# Nanobody edits against alkyl hydroperoxide reductase subunit F

This site on bacterial alkyl hydroperoxide reductase subunit F posed a problem of mixed chemistry. Aromatic and aliphatic side chains lay among charged ones, so a binder had to cover nonpolar surface while leaving polar groups with a partner or access to water. All structures, and all judgments of whether an edit strengthened, weakened or preserved binding, came from computation rather than measurement.

Target sequence: MALLGPKEQEIVRERLSGLTRDVEMVLFTDSSTLIAPGKEPCMYCKETKQLLEELKALSDKLHLVVYDLATPEGREMAKAYKVEAAPPLILREKGSEALNIRYRGIPAGYEFASLLEDLEMLGRDGHGLPENVVQELQNLPEEVVLQVFVTPTCPYCPQAVRTAHRLAYASPKVWGEMIEANEFPELAGRYHIHGVPDTIINHGKERVLGAQPLSQFLQAIKKAVGVKA

Starting nanobody: QVQLQESGGGLVQAGGSLRLSCKASGIDSFFYITTWYRQAPGKERELVALIALFGFSSTVDSVKGRFTISRDNVQNTVYLEMNNLKPEDTAVYYCNADHVITGDSYWGQGTQVTVSS

Here is the predicted structure of the unmutated complex.
Amino acid sequence: MALLGPKEQEIVRERLSGLTRDVEMVLFTDSSTLIAPGKEPCMYCKETKQLLEELKALSDKLHLVVYDLATPEGREMAKAYKVEAAPPLILREKGSEALNIRYRGIPAGYEFASLLEDLEMLGRDGHGLPENVVQELQNLPEEVVLQVFVTPTCPYCPQAVRTAHRLAYASPKVWGEMIEANEFPELAGRYHIHGVPDTIINHGKERVLGAQPLSQFLQAIKKAVGVKA
Amino acid sequence: QVQLQESGGGLVQAGGSLRLSCKASGIDSFFYITTWYRQAPGKERELVALIALFGFSSTVDSVKGRFTISRDNVQNTVYLEMNNLKPEDTAVYYCNADHVITGDSYWGQGTQVTVSS
């Protein structure tokens, strides 16, 4: 049964009709039935793939590549893409080598809005950040990892994901990851995620609780890497 | 056209249980998030519970462990199971449906829940 009905297909097709650049969606799945200790299963790999296939059908500017970690090719590509476990979805302009805009978990519920906004950003609108912010991000002294914990039922979570992904699009030094907290309970527990959105910076060095303005993300980033705010 | 109808409210003694229903007509999409809100007299409307596609759901801390949200896709109905009810749960309960792609938002008329001590 299709996830997008005819009404949704028409609306999404219209939104994507304005894309001027090709966008690549790279999905890693894991069809393995063996669950190893300490590994989290890919609970929604099939559903995520179906969602992306339905999106791909709505625009000739969207391209989908699927790798399966259960196969030797999938494991080889995982090394090239810096993927340790399913189900990362990586978004980029087609032809780019960028790896830094990611979803860990299914972009369902309100996070489907995040996915559409990213496709529009990559394929048409750009990041929309002020030039002074772009310069700061490109001159960071080290990589910054933004882990945005969300749930599909959180109406304000897309604002935080959008901020993280805009920052990642503007600078290769910034990694923006949406993390669906229900699918990664050990990771969420490690960072004491009690409410969403909650953005963990550089594996816990700093955090931004809630859907805060861009300025608070920038301040926390600078603090995390030891740059004067 | 989307229409939401709440039912199942009423008067109940503290410690009792009620099940609210939000029956939707015109919802034929997996991209609606259904939310229960409540509003006590003189207070702001507050979120209680939400449910999304694939059964993703959440409840606010004040009702965690006492309230459960669920969906019956055959009857196109979202339920709020309320257990161990307290006088502070007294409110009008509203069902809301938000379409995450279109931004359309629909509200029911509300159903009164009154919890006596």

Each chain was numbered sequentially, without an antibody numbering scheme. In the starting model, the binder's CDR1 and CDR3 loops met the target's N-terminal region and its G109 to F112 segment, while CDR2 lay against target Y44, I106, P152 and T153. A script chose each edit and applied it to the best design so far, called the parent.

## The surface around target Y110 and F112

Trial 1, D to Y at position 98 in CDR3, left the ranking about the same. The aspartate had hydrogen-bonded to target Y110, whereas the tyrosine packed against it, and binder F54 gained contact with target A108. The polar and aromatic contacts seemed to be of similar value in this design, and the parent was kept.

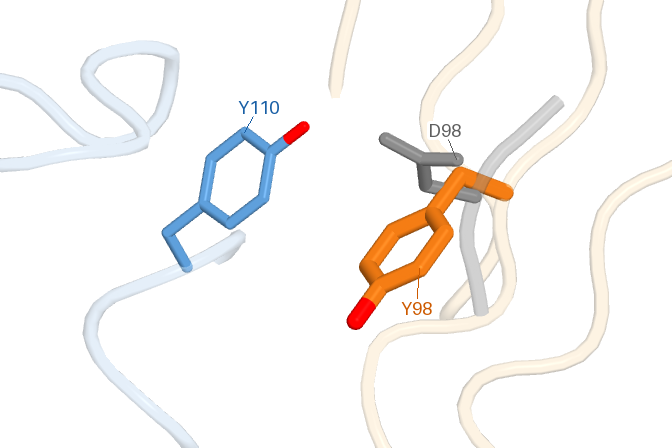
D to Y at position 98 is shown with target Y110, with the old side chain gray, the new one orange and the target blue. Only one of the repeated predictions is pictured each time, with dashes for its possible hydrogen bonds; some don't hold up in repeat predictions, and the text doesn't count them.

In trial 2, F to M at position 31 in CDR1 ranked higher and gave the new parent. Methionine kept the phenylalanine's contacts with target L4, E8 and F112 but not L3. Nearby, binder S29 lost its hydrogen bond to target E8, while binder D28 gained one to the backbone of target G5. Removing the rigid ring may have let CDR1 settle more favorably.

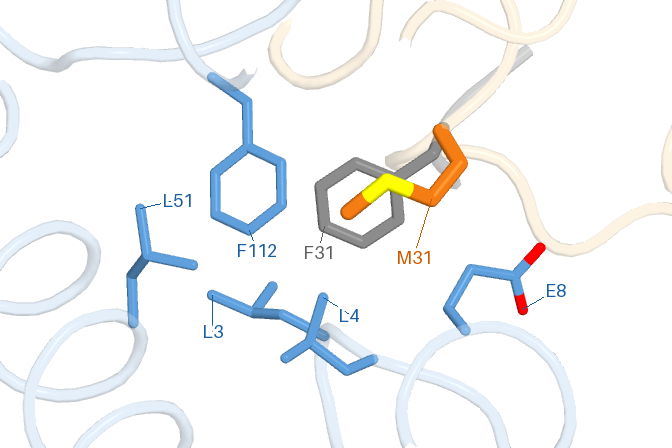
F to M at position 31 is shown with target L3, L4, E8, L51 and F112.

Trial 3, V to I at position 100 in CDR3, made little difference and was not retained. The larger residue stayed against target G109 but exchanged Y110 for F112, and binder F30 lost some packing. The added carbon apparently redistributed contacts without a net benefit.

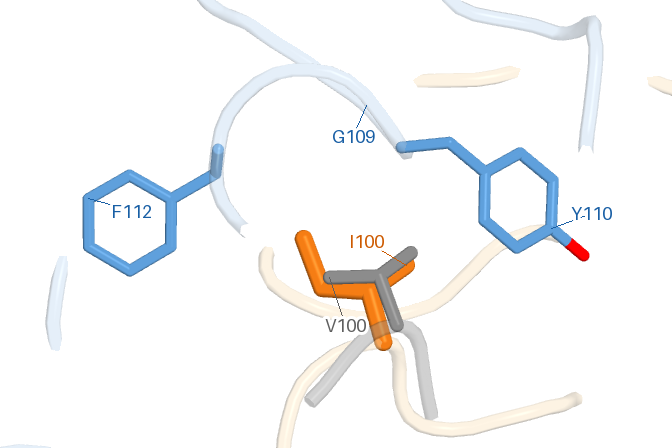
V to I at position 100 is shown with target G109, Y110 and F112.

## CDR2 beside target T153

A to S at position 52, in trial 4, ranked far lower and was discarded. The alanine had grazed target G109, P152 and T153, while serine grazed only T153. Binder D28 also lost its bond to target G5. A hydroxyl may have been costly to shield from water here, although such light contacts did not explain the size of the drop.

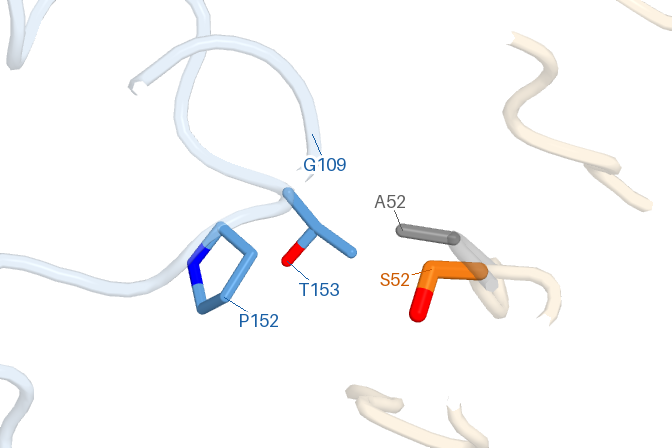
A to S at position 52 is shown with target G109, P152 and T153.

Trial 5, S to T at position 58, ranked about level with the parent, which stayed in place. Threonine formed a hydrogen bond to target T153, which serine had only brushed. The new bond probably offered little over hydrogen bonding with water.

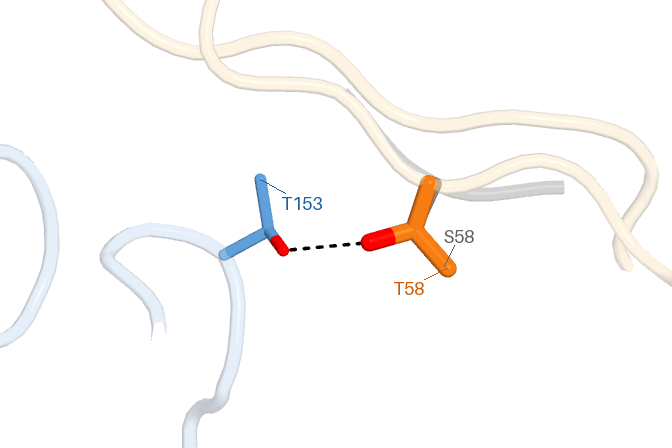
S to T at position 58 is shown with target T153.

## The target's helices and neighboring loops

In trial 6, I to E at position 101 in CDR3 was expected to hurt binding greatly and was rejected. Isoleucine had rested on the hydrophobic patch of target F112, A113 and L116. Glutamate left that patch and formed a salt bridge with target R15. The charge pair evidently could not repay the loss of nonpolar packing.

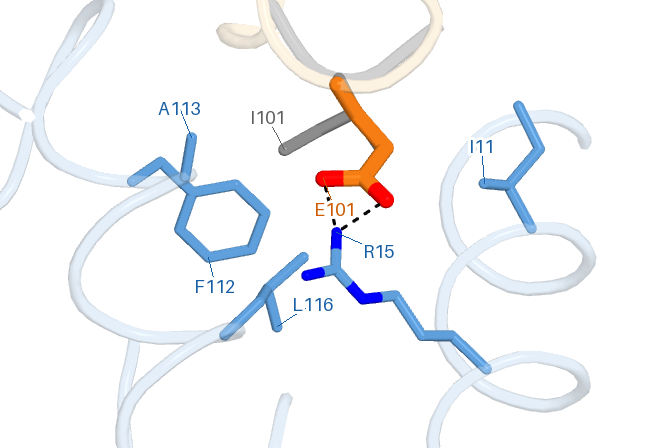
I to E at position 101 is shown with target I11, R15, F112, A113 and L116.

Trial 7, I to Y at position 33 in CDR1, ranked far below the parent and was dropped. Isoleucine had packed against target Y110, but the tyrosine variant could not be placed reliably on the target. Crowding by the ring was possible, though there were no dependable contacts to confirm it.

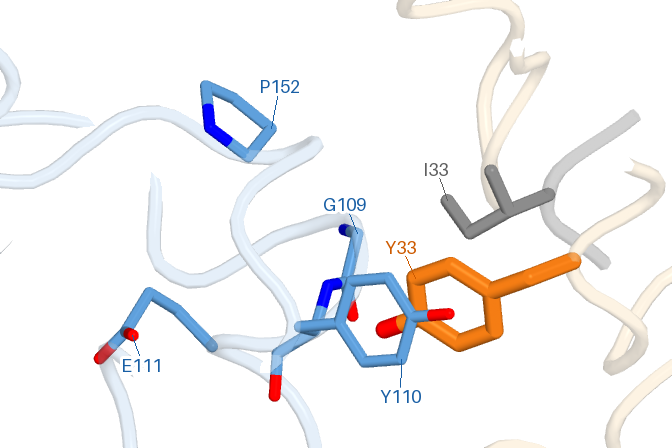
I to Y at position 33 is shown with target G109, Y110, E111 and P152.

The ranking hardly moved with I to L at position 51 in CDR2, so trial 8 left the parent unchanged. Both isomers only skimmed target T153, suggesting that their different branching mattered little at this marginal contact.

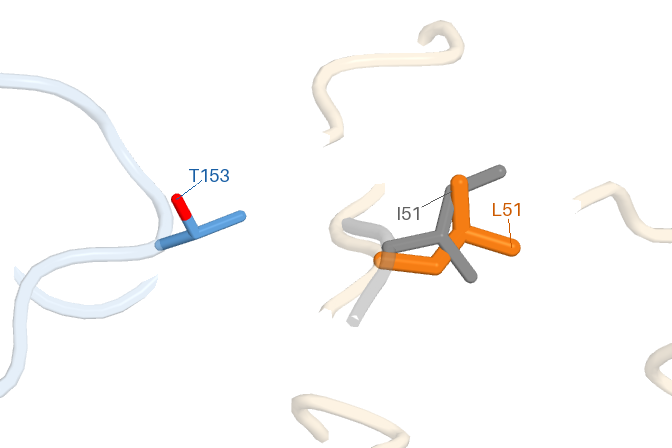
I to L at position 51 is shown with target T153.

Trial 9, D to W at position 98, was expected to hurt and was not kept. Tryptophan packed against target Y110, which the parent's aspartate scarcely reached. However, binder D28 lost its contacts with target G5 and E8, and binder S29 regained its bond to E8. The bulky indole may have gained local packing at the expense of the CDR1 arrangement.

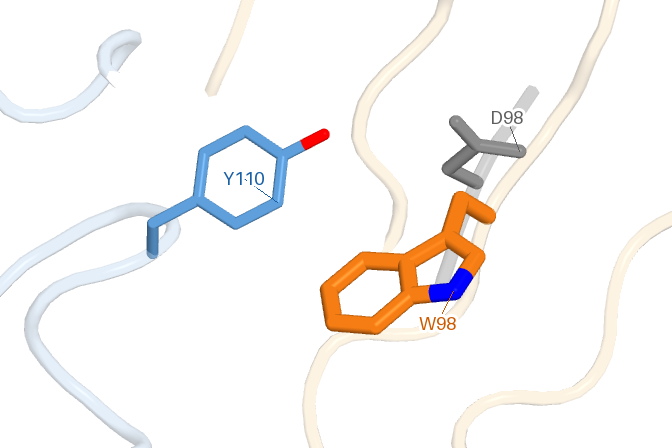
D to W at position 98 is shown with target Y110.

With M to A at position 31, trial 10 ranked about the same, and methionine was retained. Alanine kept contact with target E8 but lost L4 and F112, while binder S58 and D98 gained hydrogen bonds to the target. Tolerance of so small a residue suggested that trial 2 had owed more to removing phenylalanine than to adding methionine.

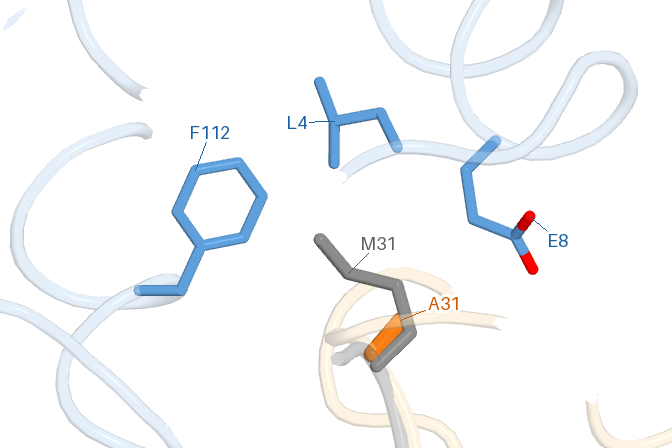
M to A at position 31 is shown with target L4, E8 and F112.

## Target Y110 and the N-terminal helix

Trial 11 repeated D to Y at position 98, which now ranked higher and was carried forward. Tyrosine turned a faint contact with target Y110 into packing. Binder D28 exchanged its bond to target G5 for bonds to the backbone of K7 and E8, and the backbone of binder G26 bonded to target K7. Only position 31 distinguished this design from that of trial 1, so the benefit appeared to depend on the earlier CDR1 edit. Tryptophan had also reached Y110, which suggested that the ring had to fit without displacing CDR1.

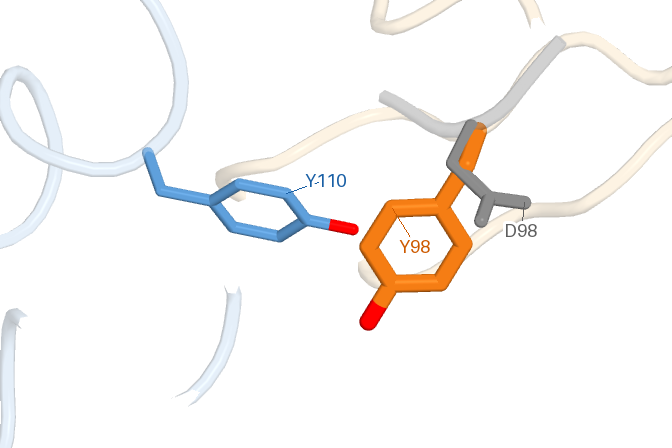
D to Y at position 98 is shown beside target Y110.

In trial 12, S to F at position 29 in CDR1 ranked lower and was set aside. Serine had lightly touched target E8, whereas phenylalanine found no stable partner, and binder G26 and D28 lost their bonds to target K7. The ring probably disturbed the loop while contributing no packing of its own.

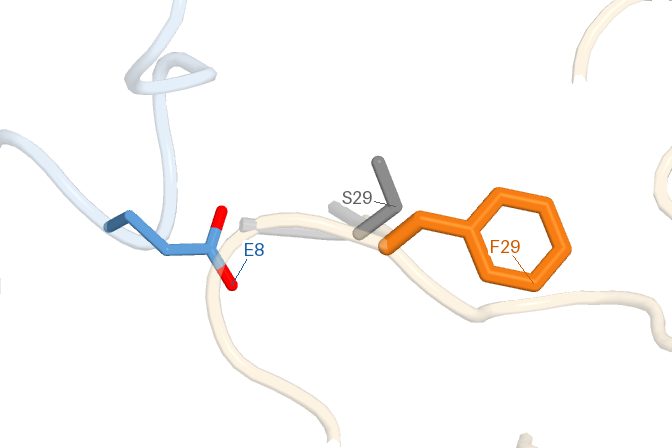
S to F at position 29 is shown with target E8.

I to L at position 101, in trial 13, was expected to hurt severely and was not adopted. Leucine kept target F112 and touched E8, but lost A113 and L116. The bonds from binder G26 and D28 to target K7 also disappeared. Together with the glutamate result, this implied that the position needed isoleucine's shape as well as its hydrophobicity.

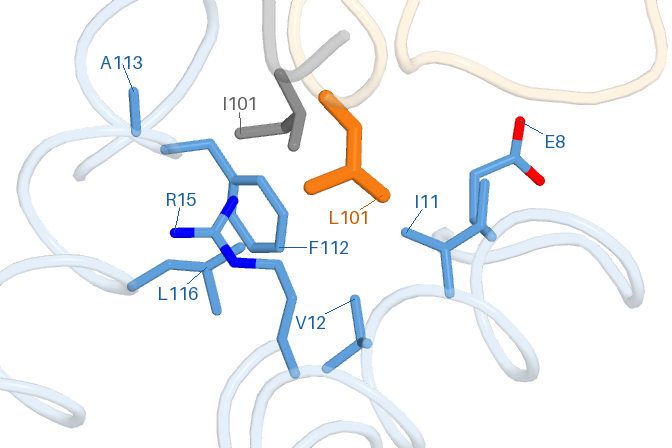
I to L at position 101 is shown with target residues including E8, F112, A113 and L116.

Trial 14, D to H at position 28 in CDR1, ranked far lower, and the parent stood. Despite lying near the like charge of target E8, aspartate had hydrogen-bonded to the backbone of K7 and E8. Histidine bonded to the backbone of target L3 instead, and the backbone bonds from binder G26, F30 and M31 to the target were lost. The first turn of a helix exposes amide groups that suit a carboxylate, so aspartate had probably capped this helix and steadied CDR1.

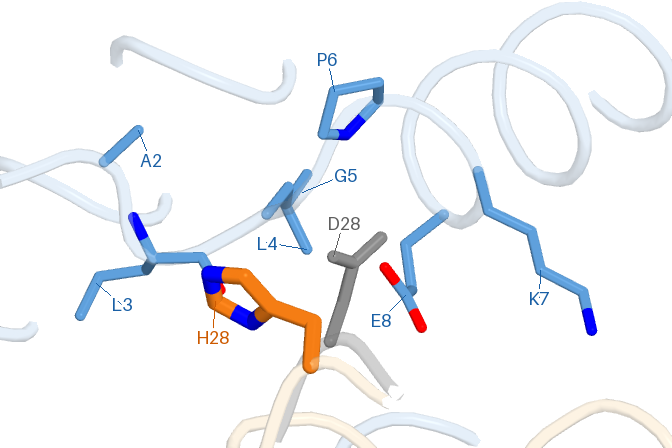
D to H at position 28 is shown with target A2 through E8.

In trial 15, I to Q at position 33 ranked far lower and was rejected. Isoleucine had lain against target G109 and Y110, and the glutamine variant yielded no trustworthy binding geometry. Since tyrosine had fared similarly, a compact nonpolar side chain seemed to be preferred, although the contacts could not establish why.

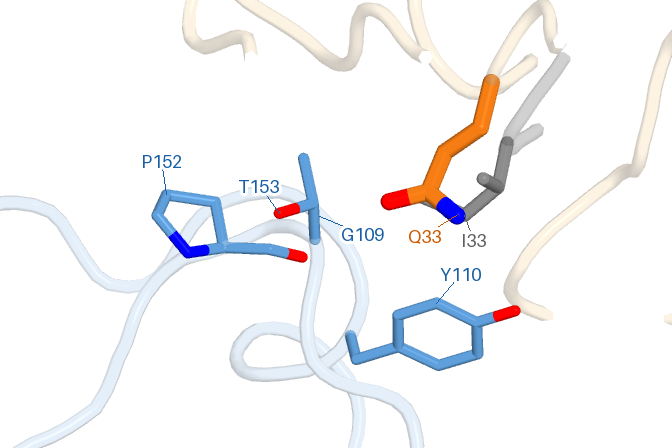
I to Q at position 33 is shown with target G109, Y110, P152 and T153.

## The whole interface

The best design was that of trial 11, which combined F to M at position 31 with D to Y at position 98. It ranked far higher than the starting nanobody, and its interface was predicted with confidence.

Final nanobody: QVQLQESGGGLVQAGGSLRLSCKASGIDSFMYITTWYRQAPGKERELVALIALFGFSSTVDSVKGRFTISRDNVQNTVYLEMNNLKPEDTAVYYCNAYHVITGDSYWGQGTQVTVSS

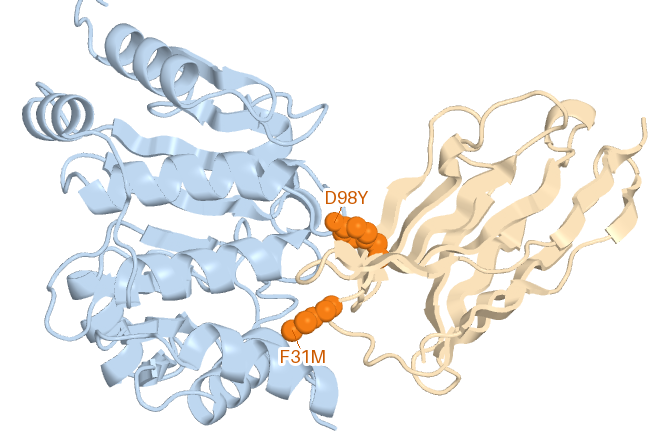
The final complex is shown with the target pale blue, the binder pale orange and the side chains that differ from the start as orange spheres.

The predictions favored a binder with aspartate at position 28 against the start of the target's N-terminal helix, isoleucine at 101 on target F112, A113 and L116, and isoleucine at 33 beside target G109 and Y110. They preferred methionine or alanine to phenylalanine at position 31 and, with methionine there, tyrosine at 98 against target Y110. Binder F30, F54 and F56 supplied broad aromatic packing in the model, but no edit tested their importance.

Conservative edits at binder positions 51, 58 and 100 were tolerated without gain. The predictions disfavored histidine at 28, phenylalanine at 29, tyrosine or glutamine at 33, serine at 52, tryptophan at 98, and glutamate or even leucine at 101. Overall, they favored closely fitted nonpolar side chains that preserved CDR1's hydrogen bonds to the target backbone over new contacts made at the cost of that fit.